Q: How does a binder grip a surface where charged side chains lie beside greasy ones? The target is a bacterial pimeloyl-ACP methyl ester carboxylesterase, and the binder is a nanobody.

Target sequence: MADRAAVVMLHGIGADARLWQPQAGSFAARGYRPVPLDFPGYGARPPVEAMDFEGLAADVEAAIAERGLERVVLLGHSMGGMVAQTLLRRRPDAYAAAILCATSPAFGNPSGEFQQKFVAARLKPLDEGRSMADMAEENFSHLTGPAGAGTPWRGHAIAVLGSTPSPTFRAAVRCLVTFDERASLGAIRVPVLCLAGEVDTNAPAPVMERMAGKIPGAEYRCMAGVGHLPNIEAPEAFDTIVLDFLDRHLPRNDTNERTA

Starting nanobody: QVQLQESGGGLVQAGGSLRLSCAASGSISSNSVMGWYRQAPGKQRELVAAITSSGTAVYANSVKGRFTISRDNAANTVYLQMNSLKPEDTAVYYCNVDLDKNPYTGEDYWGQGTQVTVSS

Folding the sequences together gives this model.
């Protein structure tokens, strides 16, 4: 029984592999192997004091090799979407497809005034002694839009968002402002879906649409009323969009023909 | 606001060379990406080459080894040296500047294009 592809799922700055739980059953039911990964410093992995995008990409490449995954789809959310772009620059034709969700092609100029203020603002609560757990419910509220108001995954998401170690979050915020893959987007040679939340204030839909315009043949989708956590806020719509995209671009591997 | 003026296109025989230039007027940030894209009839616009303000360049596979992108930051100008031209390089070539001064808003500018025609 060969899966149609392994879907390597890459989380954002304040999450971990568990944030992909809403997708596990639905992706498996469509014949895709879900492979949610923890970046170094997240989930069961020890906290870190520093990170960079080359190291994060190398860690994903190692995980793919260690698991013997052959046909790989990258599904990256936010910072995980930036890691996916880094992976695609390193090997622009090595993956079966990619979904870039609620992300950006650039955040980086660490010496820039905007970036310095962004880092300071994101670290201030930690400097004042708050933990990610202390802020999780507030963060969930700020990250989500009206489409997510009734999600059954609210409690799960809050627990995941609250679990990020403070040193890891500090390192991730500092890493985020170094990101810039704008120059490499046009060299990507695999099918790409850019998926935005309409009311996402962290990864605005117009920026996502422009990014799609720089990637050869990329598709762009925008989810109405959805904020920064599309797979949590509207899991059925998210799954439909992503799985239909994958079905169009990936061949069937098994032949369970009943008719012709 | 940024205005882009391309020059250097034209007709050339296969194997020949052309040099495109694109001057940007207005304020260009230190984190800008400048580049060249092309569009042949009936095809989507595609990257040819892009270059960061620090000089890091990326090329489409179809032009690697034949085309060289460079930029003069003081003049806000990007160049594309096109050598060993082939008929499949025939297209309208567009200059692009991606400013992204604020990653939430982004600023992306395009020139009007210059025709490059490579005869066999």

A: It has to suit both, because burying a charge without a partner is costly. The target presents basic R182, R210 and K214, aromatic F107 and F114, and a helical stretch around A183. Every structure and binding effect here, however plausible, is computed rather than measured.

Q: Edits are to the nanobody, numbered sequentially along its chain, and each mutant is compared with the reference, the best design so far. Would Y104→Q, in CDR3, be predicted to bind less well than the starting design?

A: No, about as well. The tyrosine lies against target F107, F114, N202 and P204. Glutamine keeps F114 and P204, loses F107, and hydrogen-bonds to the backbone of target T201 and N202. Polar contacts seem to compensate for the ring. The reference stands.

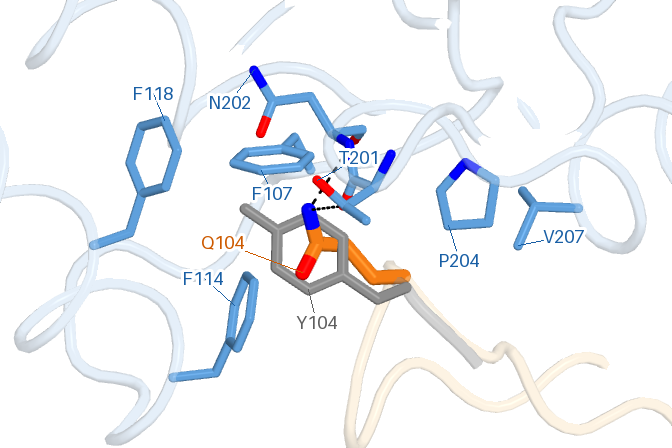
Y104→Q near target F107, F114, T201, N202 and P204, with the old side chain gray, the new one orange and target residues blue. Only one of the repeated predictions is pictured each time, with dashes for its possible hydrogen bonds; the text counts only contacts that most of the models share.

Q: Which way does predicted affinity move with Y104→F?

A: It stays about level. Phenylalanine touches the same target residues as tyrosine, which suggests the hydroxyl adds little. A hydrogen bond also appears between framework Q44 and the target's G217 backbone, without evident benefit. Tyrosine stays.

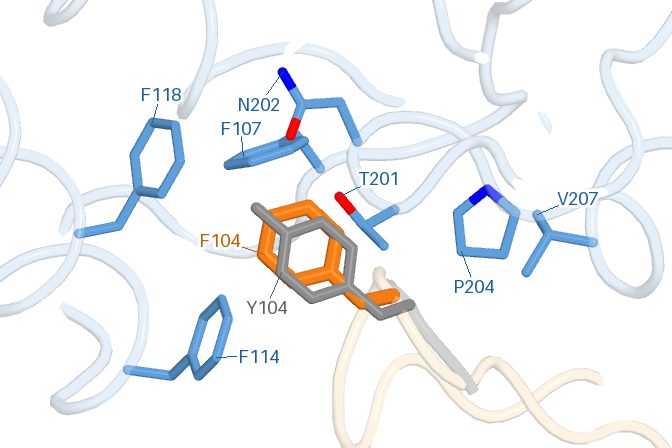
Y104→F among target F107, F114, N202 and P204.

Q: Is S32→A, in CDR1, likely to gain or lose affinity?

A: Likely to gain, by prediction. The serine only grazes target R182, and alanine has no lasting contact. Elsewhere, binder K101 gains a backbone hydrogen bond to target Q115, while binder Y37 leaves target K214 and binder Y104 leaves target F107. These shifts don't clearly explain the gain. This mutant becomes the reference.

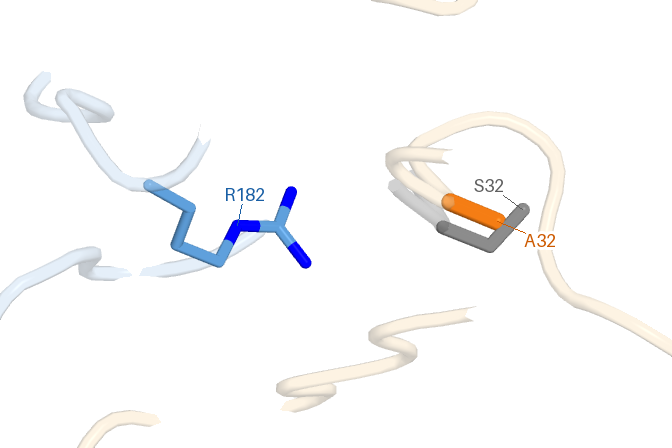
S32→A beside target R182.

Q: I need a binder at least as good as the reference. Is D100→Q, in CDR3, expected to clear that bar?

A: Yes, and to surpass it. The aspartate touches target A106 and R182 and forms a salt bridge with R210. Glutamine keeps those neighbours, trades the bridge for a hydrogen bond, reaches target P105, and hydrogen-bonds to S104 and the A106 backbone. A longer amide that both donates and accepts probably links the target's loop and helix better. The edit carries forward.

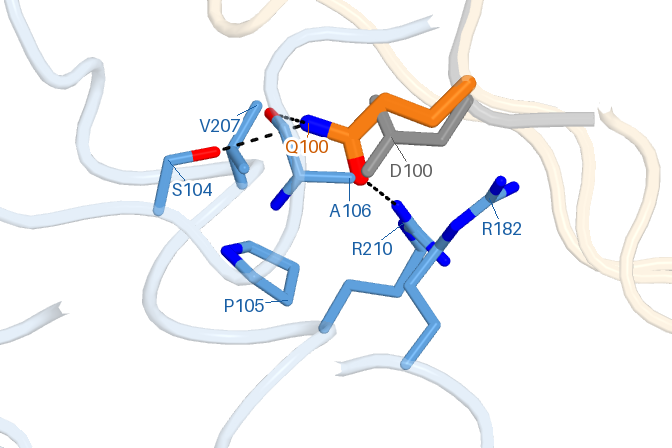
D100→Q among target S104, P105, A106, R182 and R210.

Q: Tell me what T105→G does to computed affinity.

A: It leaves it essentially unchanged. This CDR3 position merely brushes target V207 with either residue, so the side chain probably contributes little. Binder N96 loses its hydrogen bond to target K214 at no apparent cost. The reference keeps threonine.

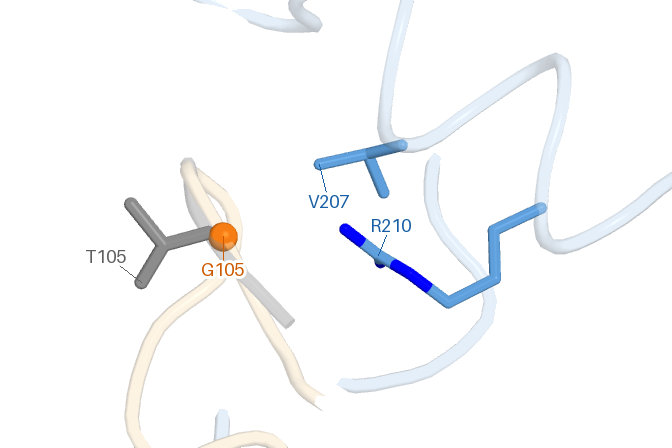
T105→G near target V207 and R210.

Q: Would D98→E, also in CDR3, be expected to bind less well?

A: No, about equally. The aspartate forms salt bridges with target R182, R210 and K214. Glutamate bridges only to K214, though it still rests against R182 and keeps the backbone hydrogen bond to it. Binder S30 gains a hydrogen bond to target N109, and binder Q100 leaves target P105. Negative charge here may matter more than its exact pairing. Aspartate stays.

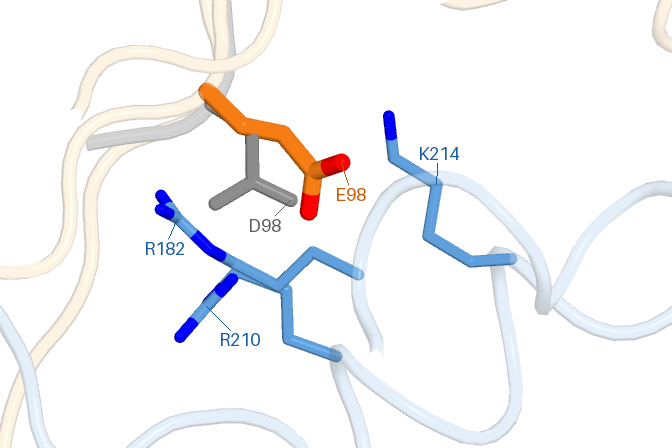
D98→E facing target R182, R210 and K214.

Q: In which direction does N102→D push modelled affinity?

A: Neither, to speak of. Both side chains at this CDR3 position lean against target F114. They are nearly the same shape, and the new charge finds no salt bridge. The edit is not kept.

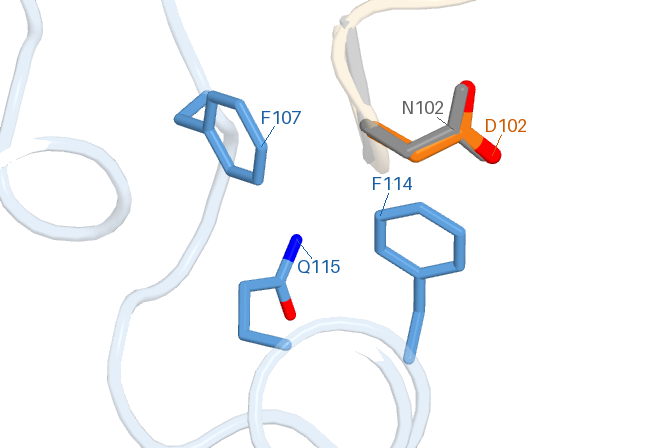
N102→D near target F107, F114 and Q115.

Q: Assess K101→E, next door: a likely gain or loss?

A: A predicted gain. Either residue hydrogen-bonds through its backbone to target Q115, so the contacts don't explain it. Reversing the charge might suit a site rich in basic residues, but that is an inference, and the acid just tried at 102 brings no such benefit. The reference now carries S32→A/D100→Q/K101→E.

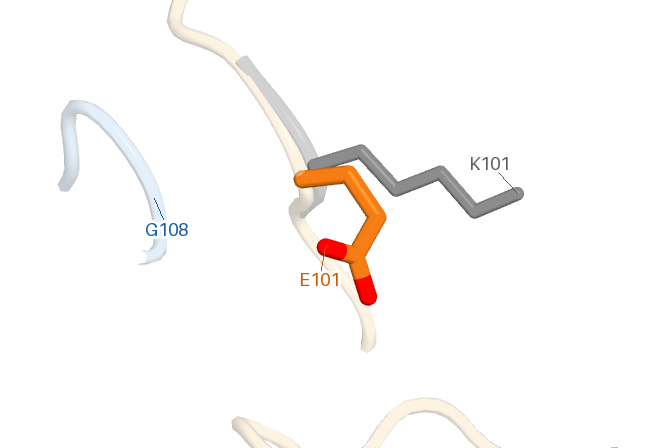
K101→E near target G108.

Q: Does V33→Y, in CDR1, match or beat that reference in the predictions?

A: No, it falls far short. Valine sits against target R182 and A183. Tyrosine keeps both and hydrogen-bonds to target D180, while binder N31 and Q44 gain contacts too. But binder L47, V58 and Q100 lose touch with target A187, S184 and A106, respectively. The ring may prop the nanobody away from the helix. Valine stays.

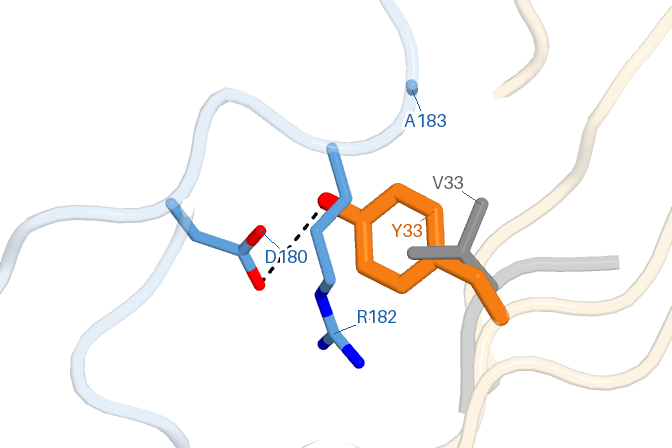
V33→Y beside target D180, R182 and A183.

Q: What does V33→F do to predicted affinity?

A: It lowers it sharply. Phenylalanine still meets target R182 and A183, but binder L47, A50 and V58 come away from target A187, A183 and S184. With the hydroxyl gone and the penalty still large, bulk is the likelier cause. The reference is unchanged.

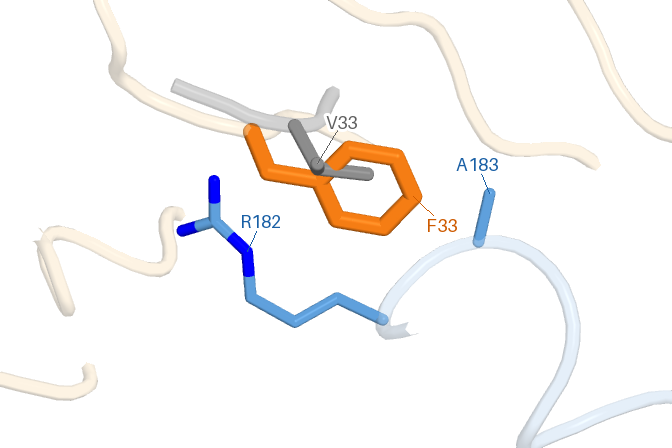
V33→F beside target R182 and A183.

Q: Would D98→L be predicted to bind less well than the reference?

A: Yes, less well. Leucine keeps the backbone hydrogen bond to target R182 and touches R182 and K214, but cannot form aspartate's salt bridges. Target R210 also loses its bonds to binder Q100 and D108, though it gains one to the backbone of binder G106. Since glutamate is tolerated, the missing charge probably accounts for the drop. Aspartate remains.

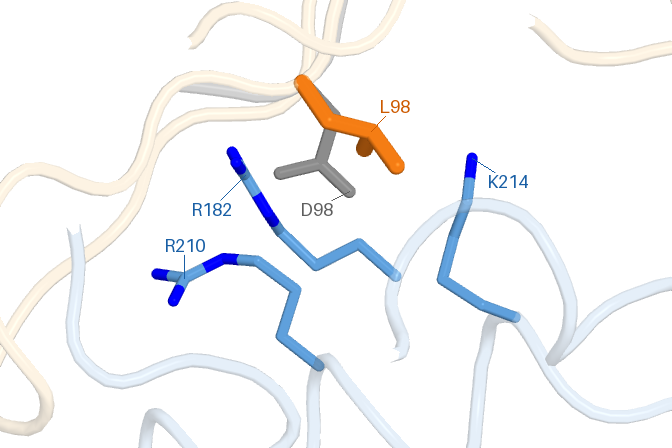
D98→L facing target R182, R210 and K214.

Q: Where does computed affinity go with Q100→W?

A: Steeply down. Tryptophan lies against target P105, A106, R182, V207 and R210, but glutamine's hydrogen bonds to S104, R210 and the A106 backbone vanish. So does the salt bridge from binder D108 to target R210. A large ring appears to be a poor substitute for well-placed polar groups, and glutamine stays.

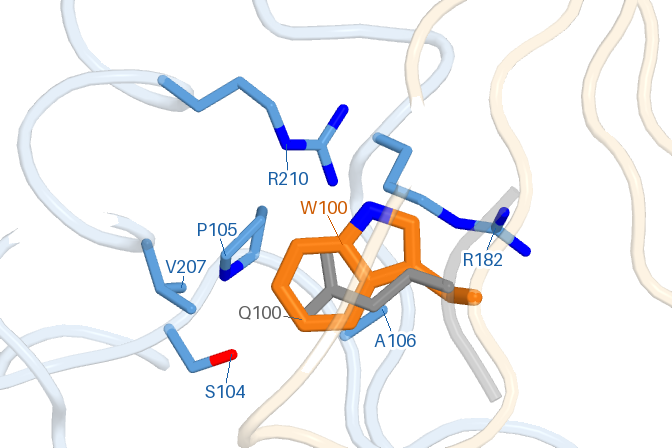
Q100→W among target S104, P105, A106, R182, V207 and R210.

Q: Is V33→E likely to gain or lose affinity?

A: It is predicted to lose heavily. Like valine, glutamate touches target R182 and A183, and it makes no salt bridge with the arginine. Binder L47, V58 and Q100 lose the same contacts as with tyrosine, while binder Y37 and Y104 gain ones with target K214 and R122. Every replacement so far is longer than valine, suggesting a tight space. Valine is retained.

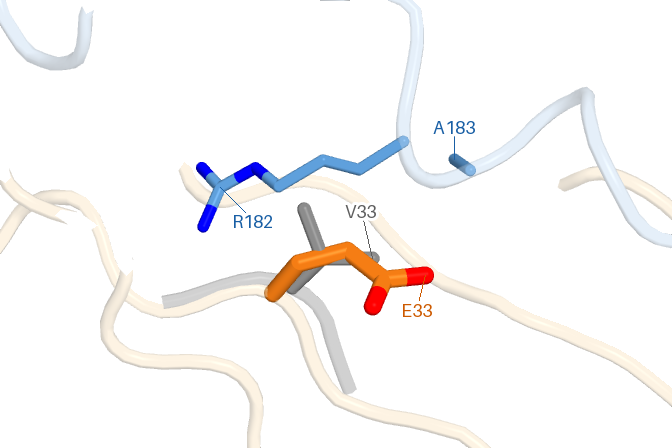
V33→E beside target R182 and A183.

Q: Is E107→K, in CDR3, expected to be at least as good as the reference?

A: Yes, it roughly matches it, without replacing it. Both residues only skim target R210, and binder P103 gains a backbone hydrogen bond to target S104. Tolerance of a charge reversal suggests that overall charge alone doesn't govern this interface.

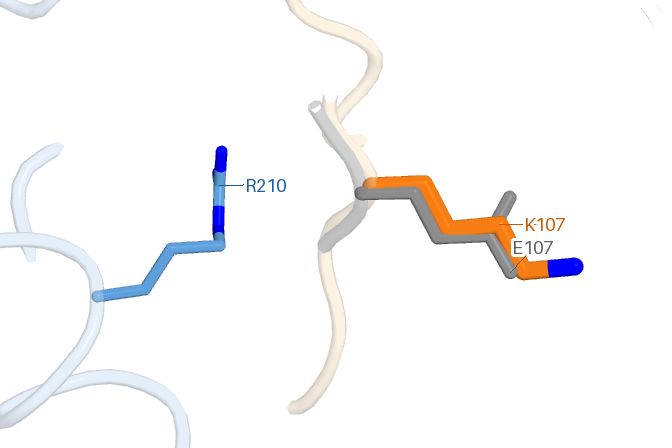
E107→K near target R210.

Q: Tell me the predicted effect of Y104→D on affinity.

A: It lowers it. In this reference the tyrosine contacts target F114, N202 and P204, whereas aspartate keeps only P204. Binder P103 gains a backbone hydrogen bond to target S104, evidently not enough. Glutamine and phenylalanine are neutral and both reach F114, so aspartate is probably too short, too charged, or both. Tyrosine remains.

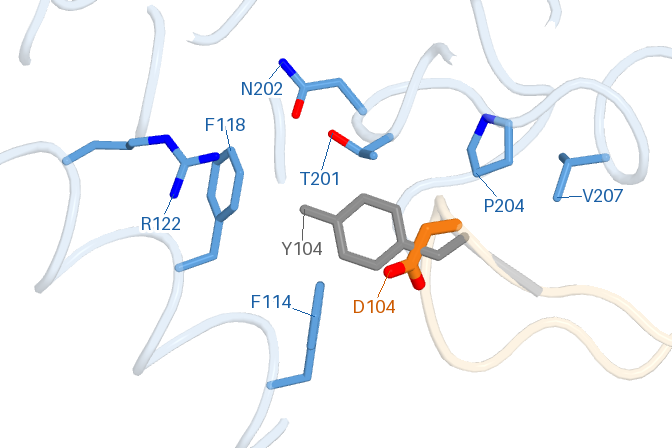
Y104→D near target F114, N202 and P204.

Q: Would D98→R be expected to bind less well?

A: Yes, far less well. The prediction settles on no reliable arrangement of the complex, so new contacts can't be described. Arginine would put a long, positive side chain where aspartate pairs with target R182, R210 and K214, making repulsion a reasonable inference. The edit is dropped.

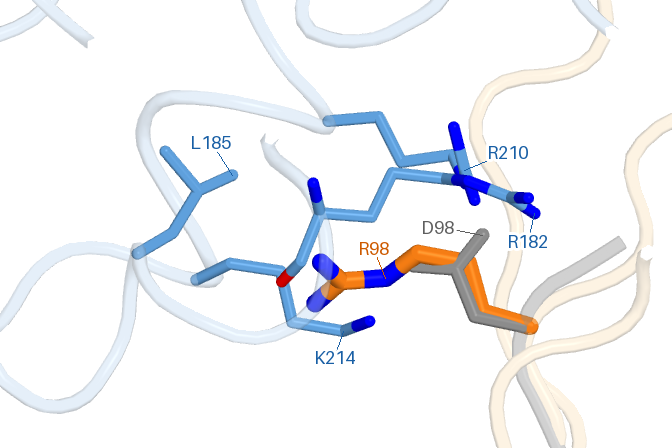
D98→R, laid onto the earlier design's pose, near target R182, R210 and K214.

Q: Which design comes out best overall?

A: The one with S32→A/D100→Q/K101→E. It is predicted to bind far better than the start, with a confidently modelled interface.

Final nanobody: QVQLQESGGGLVQAGGSLRLSCAASGSISSNAVMGWYRQAPGKQRELVAAITSSGTAVYANSVKGRFTISRDNAANTVYLQMNSLKPEDTAVYYCNVDLQENPYTGEDYWGQGTQVTVSS

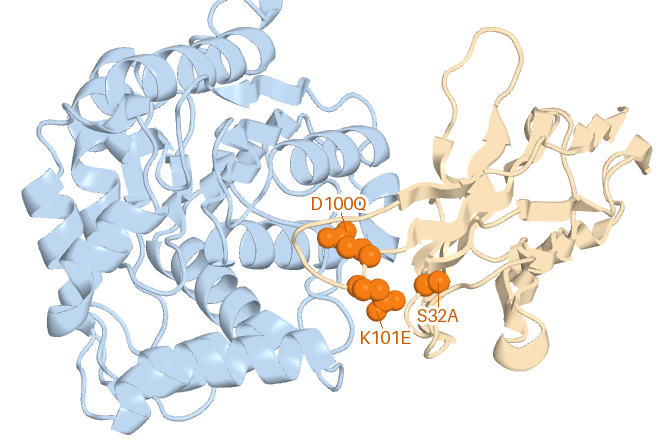
The whole final complex, with the target pale blue, the binder pale orange and side chains that differ from the start as orange spheres.

Q: So what does this target want from a binder?

A: The predictions favor an acid at binder position 98, facing target R182, R210 and K214, with binder D108 also pairing with R210 and K214. At 100 they favor glutamine, which hydrogen-bonds to the target's S104 and A106 on one side and R210 on the other. At 33 they favor compact valine, which seems to let binder L47, A50 and V58 settle against the helix around target A183. Binder 104 does best with a neutral side chain, aromatic or amide, that reaches target F114 and P204. Alanine at 32 and glutamate at 101 are also preferred, for less certain reasons, while 102, 105 and 107 tolerate the edits tried.

The predictions argue against longer side chains at 33, a hydrophobic or especially a positive residue at 98, tryptophan at 100, and aspartate at 104.